# Antibody contacts on the HMA domain of copper-transporting ATPase 1

The target is a heavy-metal-associated (HMA) domain of rat copper-transporting ATPase 1, a pump that moves copper across membranes.

Target sequence: VLLKMRVEGMTCHSCTSTIEGKVGKLQGVQRIKVSLDNQEATIVYQPHLITAEEIKKQIEAVGFPAF

Starting antibody Fv: VH: QVQLVQSGAEVKKPGSSVKVSCKASGGTSRRHYDSWVRQAPGQGLEYLGWILPVRGITKYNEKFKGRVTITADKSTSTAYMELSSLRSEDTAVYYCARHLRSEKNPSDTLNYWGQGTMVTVSS VL: DVVMTQSPLSLPVTLGQPASISCRSSQSLQSSDGNNYLYWFQQRPGQSPRRLIYKASNRDSGVPDRFSGSGSGTDFTLKISRVEAEDVGVYYCMQNWEPPKTFGQGTKLEIK

Folding the sequences together gives this model.
Amino acid sequence: VLLKMRVEGMTCHSCTSTIEGKVGKLQGVQRIKVSLDNQEATIVYQPHLITAEEIKKQIEAVGFPAF
Amino acid sequence: QVQLVQSGAEVKKPGSSVKVSCKASGGTSRRHYDSWVRQAPGQGLEYLGWILPVRGITKYNEKFKGRVTITADKSTSTAYMELSSLRSEDTAVYYCARHLRSEKNPSDTLNYWGQGTMVTVSS
Amino acid sequence: DVVMTQSPLSLPVTLGQPASISCRSSQSLQSSDGNNYLYWFQQRPGQSPRRLIYKASNRDSGVPDRFSGSGSGTDFTLKISRVEAEDVGVYYCMQNWEPPKTFGQGTKLEIK
């Protein structure tokens, strides 16, 4: 399943790497790409292993509101 | 086109605080970031921090350790930077700067600048 | 913090001649998408800084094509192909790789 989320507060490149590293390690997440320019995360995940809400919570735990 | 107009010059005593304003006009973006940068006389540029007004989120350069507070008033399109416990080395021109996100021109930092506000700290 | 080192710090140039300014970072500014998070600013005497180049090589709107940026990783260059009188000022590189944003010391360009 493809999920696109707006992620705000990202003002440097290292922010995207941190989110990609944390979320990419979650069981059920197959791919994540974070765009600094678009303020957006694109996630491919397995909905029987992880929910969009848990993905959102993990992004927000890094310090960036996600919508 | 965004124009950023800052408040006027300030002369302050050591130990006091200063609050500089930065009013934006002409822009339509609501998801912009407002940054603050300073320049001591004859010196280079030093980044202070930023605010995302739509969410109220701030980040500060740790060198200023709680002496800098950045706020915004969305209703007046005005950002503020307050620097407390002023010292003579805080004498500088303080700039606000903004970037507007665009899919066609993905500029991610500091492409619009205010005129600067001179803050002089002297006894 | 990422340290940005410019050279030269003072650059006297004959009108109409080329100028070249070097900027080196203490760590790579290149991402996996190929972008380099390096920016160039111009500050004319008595004026606010103006962004010239974003992501190492992209000119901002309204910046003359005699300005060009190049480089990757840790080494970057700003070139002015034919210096004009209006180019007098101080030039800064800046990184947006890791917070806080940090600037080079500046290069003062003068007409000799």
């Amino acid at each position: 399943v493809l999920l696109k989320m707006r992620v705000e507060g990202m003002t440097c490149h290292s922010c995207t790497s941190t989110i990609e590293g944390k979320v990419g390690k979650l069981q059920g997440v197959q791919r994540i790409k974070v765009s600094l320019d678009n303020q957006e995360a694109t996630i491919v995940y397995q909905p029987h292993l992880i929910t969009a809400e848990e993905i959102k919570k993990q992004i927000e735990a890094v310090g960036f509101p996600a919508f | 086109q965004v124009q950023l107009v800052q408040s006027g010059a300030e002369v302050k005593k050591p130990g006091s605080s200063v609050k500089v304003s930065c009013k934006a006009s002409g822009g339509t973006s609501r998801r912009h970031y407002d940054s603050w940068v300073r320049q001591a006389p004859g010196q280079g540029l030093e980044y202070l921090g930023w605010i995302l007004p739509v969410r109220g989120i701030t980040k500060y350069n740790e060198k200023f350790k709680g002496r800098v507070t950045i706020t915004a008033d969305k209703s007046t399109s005005t950002a503020y930077m307050e620097l407390s416990s002023l010292r003579s080395e805080d004498t500088a021109v303080y700039y606000c700067a903004r970037h507007l996100r665009s899919e066609k021109n993905p500029s991610d930092t500091l492409n619009y600048w205010g005129q600067g506000t001179m803050v002089t700290v002297s006894s | 913090d990422v340290v940005m080192t410019q050279s030269p710090l003072s650059l006297p140039v004959t009108l109409g001649q080329p100028a070249s300014i070097s900027c080196r970072s203490s760590q790579s500014l290149q991402s996996s998408d190929g972008n380099n998070y390096l920016y160039w600013f111009q500050q004319r005497p008595g004026q606010s800084p103006r962004r010239l180049i974003y992501k190492a090589s992209n000119r901002d709107s309204g910046v003359p094509d005699r300005f060009s940026g190049s480089g990757s990783g840790t080494d970057f260059t700003l070139k002015i192909s034919r210096v004009e009188a209006e180019d007098v000022g101080v030039y800064y590189c800046m990184q947006n790789w890791e917070p806080p944003k940090t600037f080079g010391q500046g290069t003062k360009l003068e007409i000799k």

The site centres on the target loop from Glu8 to Cys12 and the helix residues His13 and Ser14 that follow it. Leu36, Asp37, Asn38 and Gln39 form one flank, and Arg6, Gly63, Pro65 and Phe67 form the other.

Antibody residues carry the prefix H: for the heavy chain or L: for the light chain, while target residues have no prefix. Numbering is sequential along each chain. Each mutant is made from the running best and compared with it. Every structure and outcome here is computed rather than measured.

## Along the central loop and helix

Problem 1. How does L:S31T affect the predicted thermodynamic favourability of binding?

Solution. It goes up, and the mutant becomes the running best. In CDR-L1, both L:Ser31 and its replacement rest against His13. Threonine keeps the hydroxyl and adds a methyl group, which may fit the histidine ring more snugly, though no new contact appears.

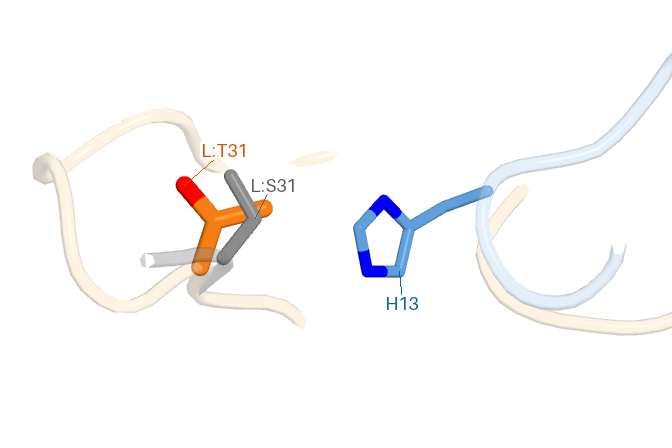
L:S31T beside His13, with the old side chain in gray, the new one in orange and the target in blue. These views use one predicted model apiece and draw its polar contacts as dashes; the text goes by what most predictions agree on, which may be fewer bonds.

Problem 2. Is H:I57M predicted to weaken or strengthen binding?

Solution. It strengthens predicted binding and is carried forward. H:Ile57 in CDR-H2 lies against Pro65, and methionine keeps that contact while also reaching Gly9. Its longer, unbranched side chain probably exploits the surface that glycine leaves open.

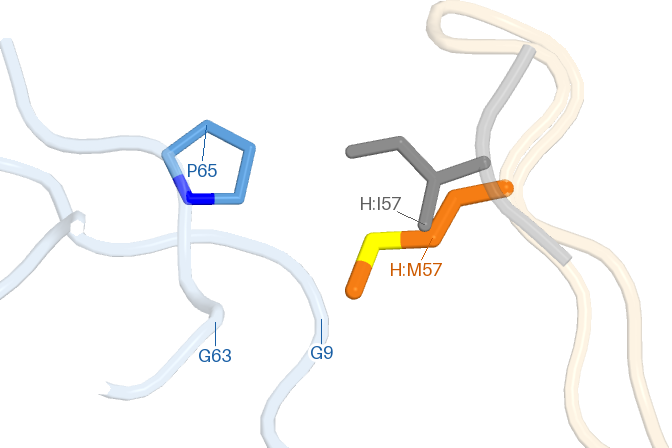
H:I57M with Gly9, Gly63 and Pro65.

Problem 3. How would you characterise the effect of L:P99E on modelled binding?

Solution. Neutral: modelled binding is essentially unaltered, and the running best stays. L:Pro99 in CDR-L3 sits against Cys12. Glutamate preserves this contact and adds a hydrogen bond to Thr11. The gain may be offset by the loss of proline's rigidity or the cost of stripping water from a polar group.

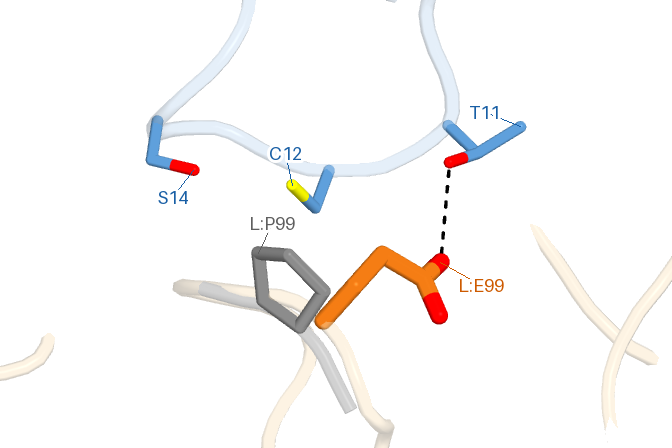
L:P99E with Thr11, Cys12 and Ser14.

Problem 4. Any predicted binding penalty from L:P99Q?

Solution. None, and no bonus either, so the mutation is set aside. Like glutamate, glutamine touches Cys12 and hydrogen-bonds to Thr11. The charged and neutral versions fare alike, which suggests that charge at this position matters little in this background.

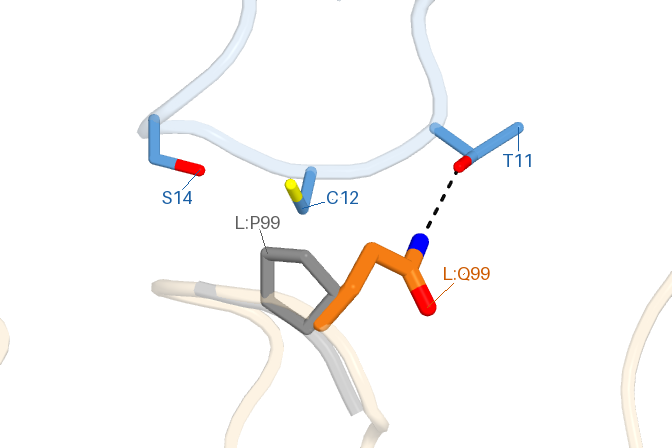
L:P99Q with Thr11, Cys12 and Ser14.

## CDR-H1 and the light-chain loops

Problem 5. What does H:Y33T do to the computed favourability of binding?

Solution. It goes down sharply, and tyrosine stays. H:Tyr33 in CDR-H1 lies against Gly9, Thr11 and Gln39, and it hydrogen-bonds to Gln39 and the backbone of Gly9 and Met10. Threonine only grazes Thr11. It also has a hydroxyl, but is apparently too short to deliver it to these partners.

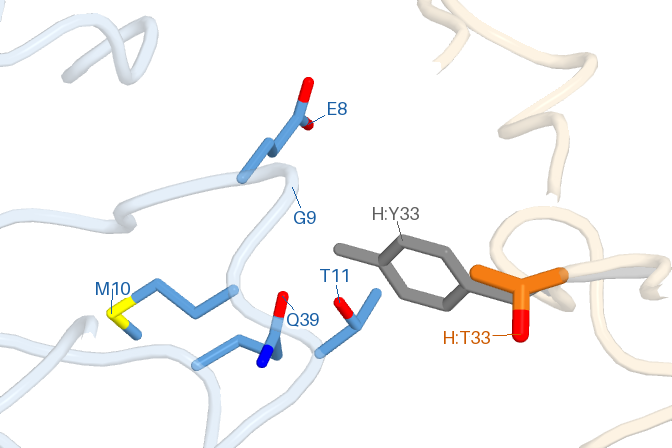
H:Y33T with Gly9, Met10, Thr11 and Gln39.

Problem 6. Does H:R31K/L:T31A weaken or strengthen predicted binding?

Solution. It weakens it, and neither mutation is kept. In the running best, H:Arg31 leans on Arg6 despite their like charges and forms a salt bridge with Glu8. Lysine loses both contacts but remains near the positive charge of Arg6. L:Ala31 still touches His13, with a smaller side chain than threonine. Either mutation, or both, could be responsible.

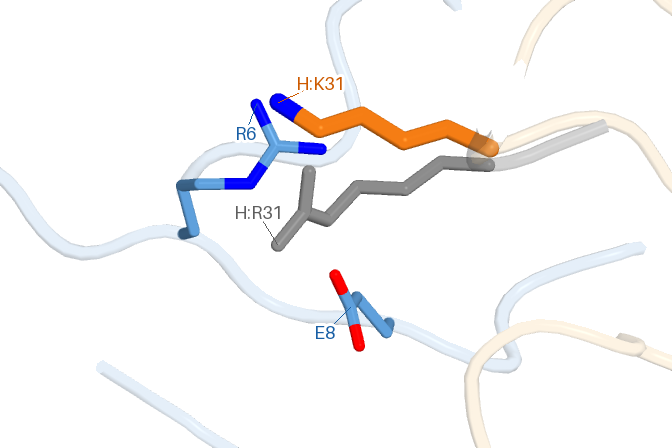
H:R31K with Arg6 and Glu8.

Problem 7. How would you characterise the predicted effect of L:W97Y?

Solution. Unfavourable: predicted binding suffers, so tryptophan remains. L:Trp97 in CDR-L3 rests on His13 and makes backbone-to-backbone hydrogen bonds with His13 and Ser14. Tyrosine retains the packing and the Ser14 bond but loses the bond to His13. The larger indole may hold the antibody backbone in better register with the helix.

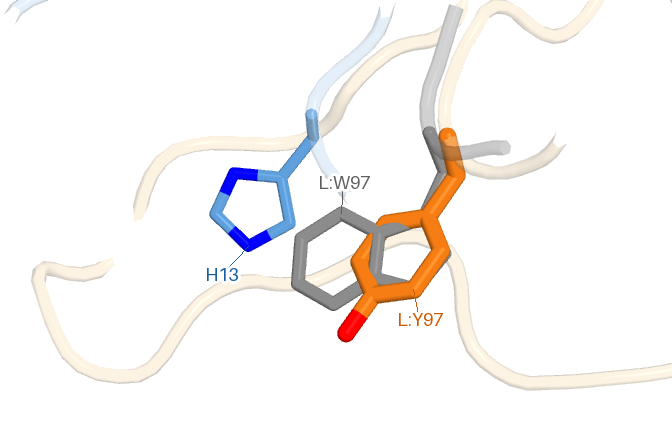
L:W97Y beside His13.

Problem 8. Is any binding penalty expected from L:N96Y?

Solution. Yes, a large one, and the mutant is dropped. L:Asn96 in CDR-L3 hydrogen-bonds to the Thr11 backbone, nestles against Cys12 and pairs its own backbone with that of His13. With tyrosine, the complex cannot be modelled reliably, so its contacts are unknown. A plausible inference is that the ring is too bulky for this closely fitted spot.

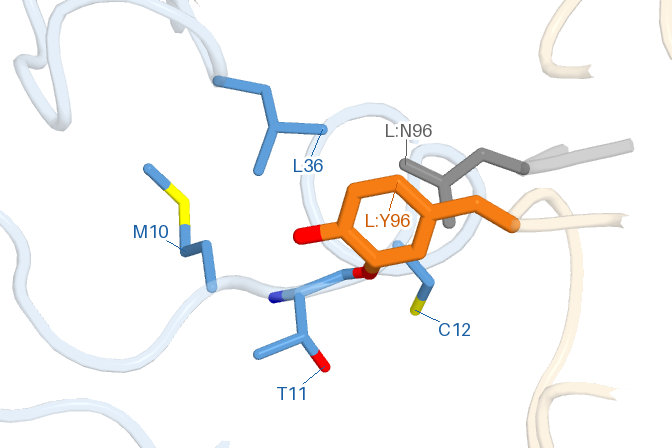
L:N96Y with Met10, Thr11, Cys12 and Leu36.

## The heavy-chain face

Problem 9. How is the predicted favourability of binding affected by H:D108F?

Solution. It goes up, giving a new running best. H:Asp108 in CDR-H3 touches Leu36 but places a negative charge near Asp37. Phenylalanine removes that charge, spreads across Leu36, Asp37 and Gln39, and hydrogen-bonds to Asp37 through its backbone. Nearby, H:Arg101 gains contact with Asp37 and a hydrogen bond to Asn38, while H:Ser107 gains a hydrogen bond to Asp37. Reduced repulsion and broader packing probably both help the loop settle.

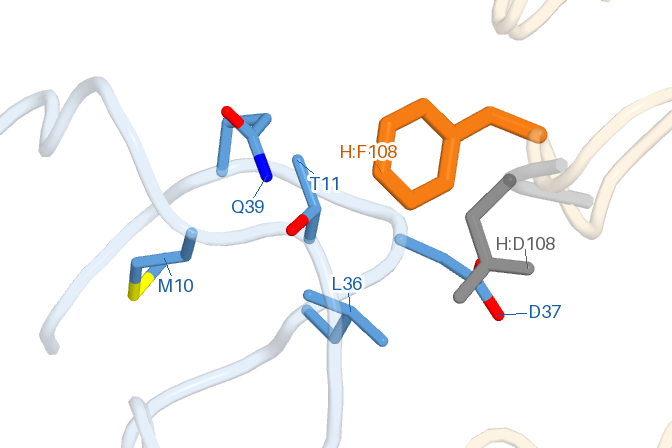
H:D108F with Leu36, Asp37 and Gln39.

Problem 10. Should H:R55V be expected to weaken or strengthen binding?

Solution. It greatly weakens predicted binding and is not kept. H:Arg55 in CDR-H2 lies along Glu8 and Phe67 and forms a salt bridge with Glu8. Valine, short and uncharged, makes no lasting contact with the target. The reach and charge of arginine seem to be worth more than any repulsion from nearby Arg6.

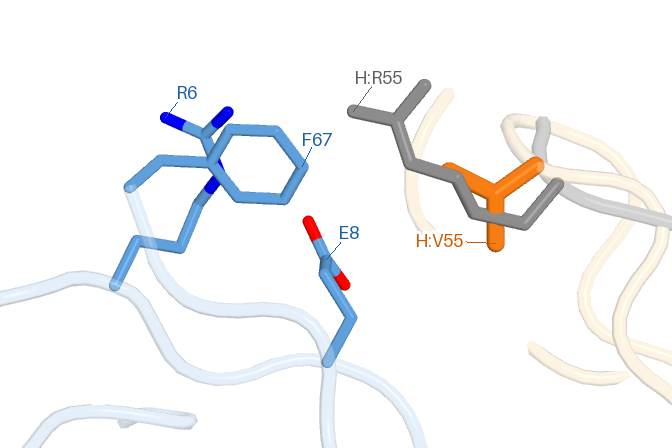
H:R55V with Arg6, Glu8 and Phe67.

Problem 11. How would you describe the effect of H:L52Y on computed binding?

Solution. Neutral: computed binding is about the same, and leucine stays. H:Leu52 in CDR-H2 presses against Glu8. Tyrosine does so too and adds a hydrogen bond to it, but H:Phe108 loses contact with Gln39. The two changes may cancel, or the new bond may offer little over bonding to water.

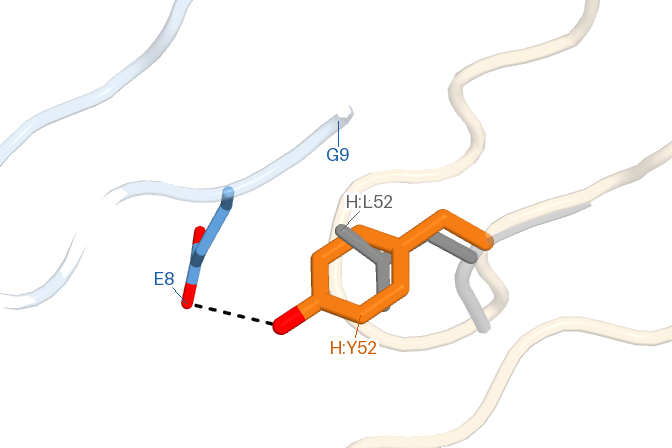
H:L52Y with Glu8 and Gly9.

Problem 12. Any penalty to modelled binding from H:Y33R?

Solution. Yes, a severe one, so the running best stands. Arginine reaches Thr11 and hydrogen-bonds to Gln39 and the Met10 backbone. However, it loses tyrosine's contacts with Gly9 and its packing against Gln39. The hydrogen bonds from H:Trp50 to Thr11 and from H:Ser107 to Asp37 also disappear, as does the contact of H:Phe108 with Leu36. Length and polar groups apparently cannot replace the shape of the ring.

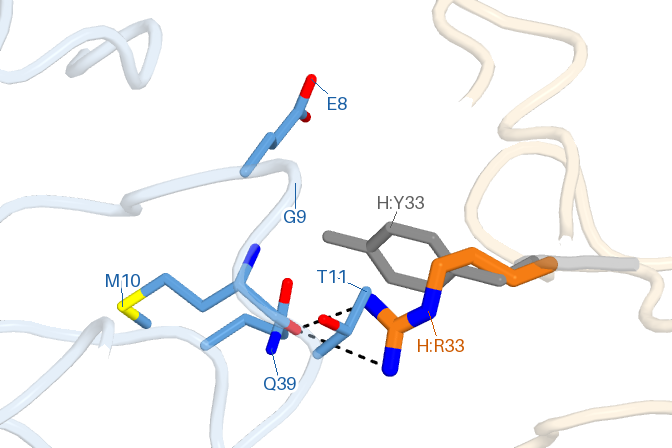
H:Y33R with Gly9, Met10, Thr11 and Gln39.

Problem 13. How does H:R31E/L:E98Q change the predicted favourability of binding?

Solution. It goes down, and both mutations are discarded. H:Glu31 trades arginine's packing against Arg6 for a salt bridge with it. In CDR-L3, L:Gln98 merely brushes Cys12 and Ser14, as glutamate does. Meanwhile, H:Arg101 loses its packing with Asp37, H:Ser107 its hydrogen bond to Asp37, and H:Phe108 its packing with Leu36. These losses may outweigh the new charge pair, but they cannot be assigned to either mutation alone.

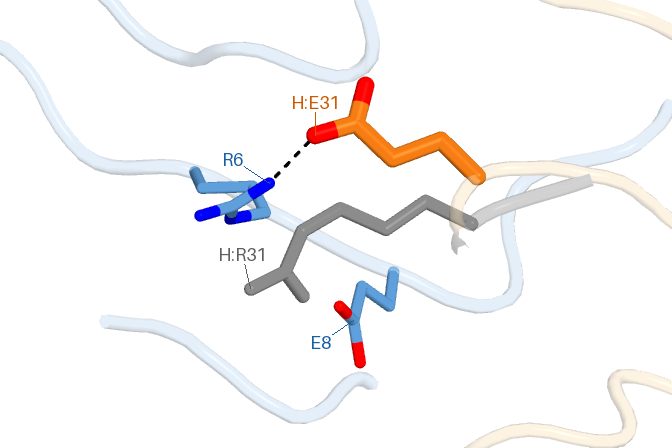
H:R31E with Arg6 and Glu8.

## Between Asp37 and the central loop

Problem 14. Does H:S107D/L:P99E weaken or strengthen modelled binding?

Solution. It strengthens it, and both mutations enter the running best. L:Glu99 again keeps the Cys12 contact and adds a hydrogen bond to Thr11. H:Asp107 gives up serine's hydrogen bond to Asp37 and puts a like charge beside it. Contacts of H:Phe108 with Gln39 and of L:Tyr37 with Leu36 are also lost. These changes do not readily explain the gain. L:P99E alone is neutral in an earlier background and H:S107D is not tested alone, so the credit belongs to the pair.

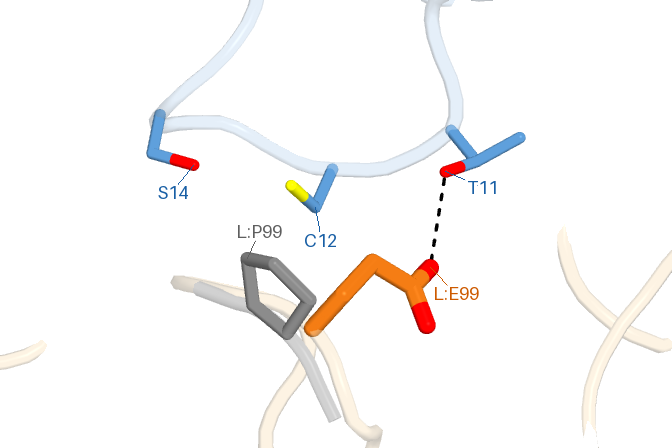
L:P99E with Thr11, Cys12 and Ser14.

Problem 15. How would you characterise the effect of L:K55H on predicted binding?

Solution. Unfavourable: predicted binding suffers, and lysine is retained. L:Lys55 in CDR-L2 forms a salt bridge with Asp37, whereas histidine, shorter and mostly uncharged, scarcely reaches it. H:Phe108 regains its contact with Gln39, but that seems too little to replace the charge pair.

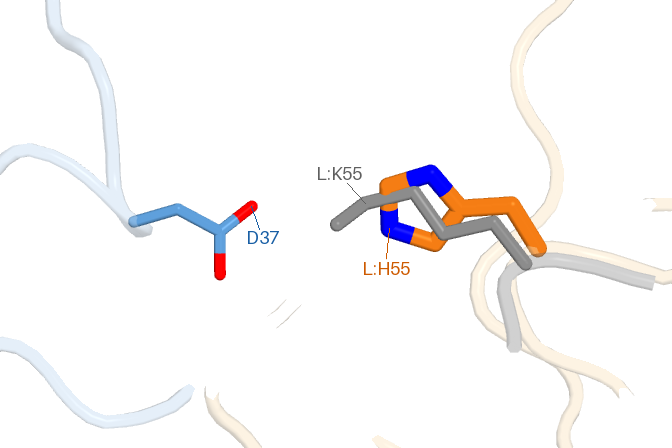
L:K55H beside Asp37.

Problem 16. Any computed binding penalty from L:Y37F?

Solution. None, and no bonus either, so the running best is unchanged. L:Tyr37 in CDR-L1 sits against His13, and phenylalanine does the same. The ring appears to provide the useful contact, with little contribution from the hydroxyl.

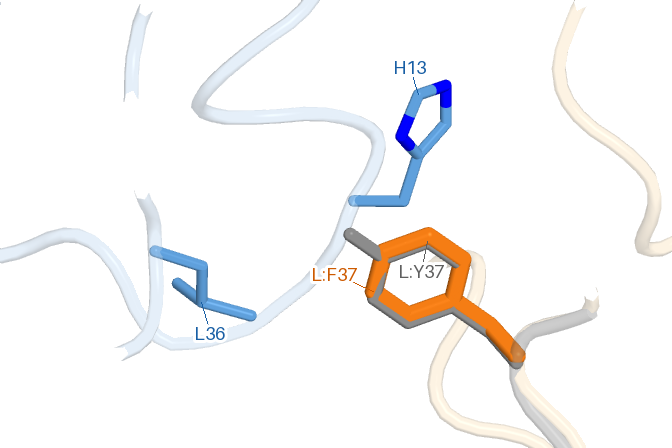
L:Y37F with His13 and Leu36.

Problem 17. What happens to the modelled favourability of binding with H:Y33N?

Solution. It goes down, and tyrosine is kept. Asparagine touches Thr11 but loses the hydrogen bonds to Gly9, Met10 and Gln39, along with the rest of the ring's packing. H:Met57 parts from Gly9 and L:Glu99 from Cys12, although H:Arg55 gains contact with Pro65. Like threonine, asparagine is probably too small to bridge the central loop and Gln39.

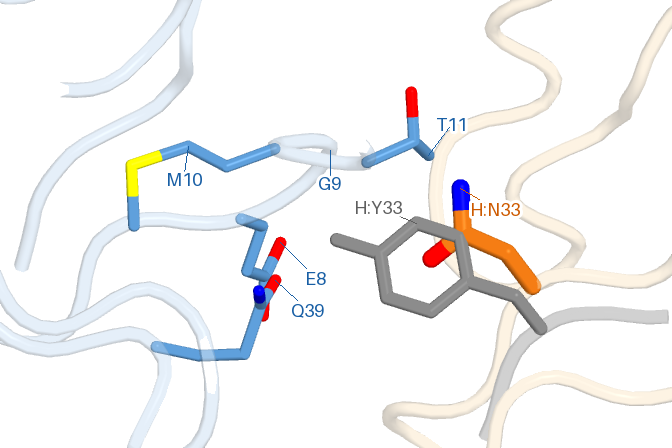
H:Y33N with Gly9, Met10, Thr11 and Gln39.

Problem 18. Is L:N96D predicted to weaken or strengthen binding?

Solution. It greatly weakens predicted binding, so asparagine stays. Aspartate keeps the backbone pairing with His13 but loses the hydrogen bond to the Thr11 backbone and the contact with Cys12. L:Trp97 gains packing and a backbone hydrogen bond with Ser14, while H:Met57 loses Gly9. Aspartate is nearly the same size as asparagine, so the likely causes are the missing amide hydrogen-bond donor and the added negative charge.

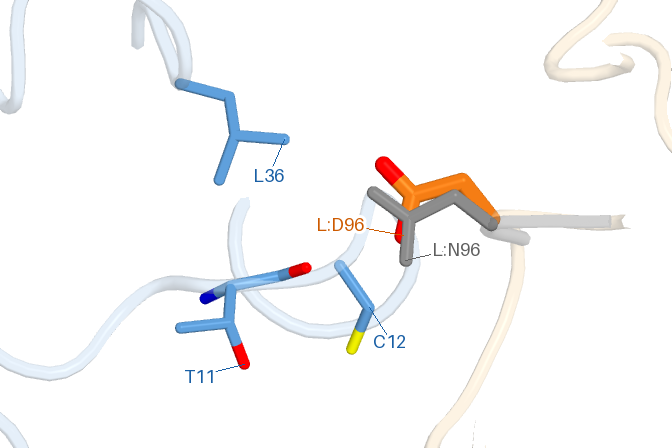
L:N96D with Thr11, Cys12 and Leu36.

## The whole interface

The best design overall is the mutant from Problem 14, which carries H:I57M/H:S107D/H:D108F/L:S31T/L:P99E. Its predicted binding is far better than that of the starting Fv, and its interface is modelled with confidence.

Final design: VH: QVQLVQSGAEVKKPGSSVKVSCKASGGTSRRHYDSWVRQAPGQGLEYLGWILPVRGMTKYNEKFKGRVTITADKSTSTAYMELSSLRSEDTAVYYCARHLRSEKNPDFTLNYWGQGTMVTVSS VL: DVVMTQSPLSLPVTLGQPASISCRSSQSLQTSDGNNYLYWFQQRPGQSPRRLIYKASNRDSGVPDRFSGSGSGTDFTLKISRVEAEDVGVYYCMQNWEEPKTFGQGTKLEIK

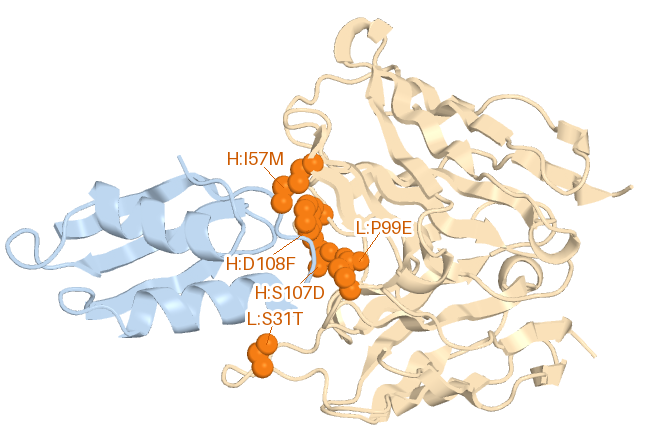
The whole final complex, with the target in pale blue, the antibody in pale orange and the side chains that differ from the start as orange spheres.

At the central loop, the predictions favour side chains that both fit closely and hydrogen-bond to the target backbone. H:Tyr33 and L:Asn96 do this, and every replacement tried at either position lowers predicted binding. H:Trp50 and L:Lys101 also hydrogen-bond to Thr11, though their importance is untested. Around His13, the predictions favour L:Trp97 and L:Thr31, and accept either L:Tyr37 or L:Phe37.

The target's acidic residues appear to want long, positive partners: H:Arg55 for Glu8, possibly helped by H:Arg31, and L:Lys55 for Asp37. Hydrophobic side chains with enough reach are favoured on the flanks, with H:Met57 spanning Gly9 and Pro65, and H:Phe108 covering Leu36 and Asp37. H:Asp107 and L:Glu99 are supported only as a pair.

The predictions argue against shortening H:Tyr33 or exchanging it for arginine, putting bulk or negative charge in place of L:Asn96, and removing the salt bridges to Glu8 and Asp37. They also give little reason to pursue an extra hydrogen bond for its own sake, since the single mutations that add one in place of H:Leu52 or L:Pro99 leave predicted binding about the same.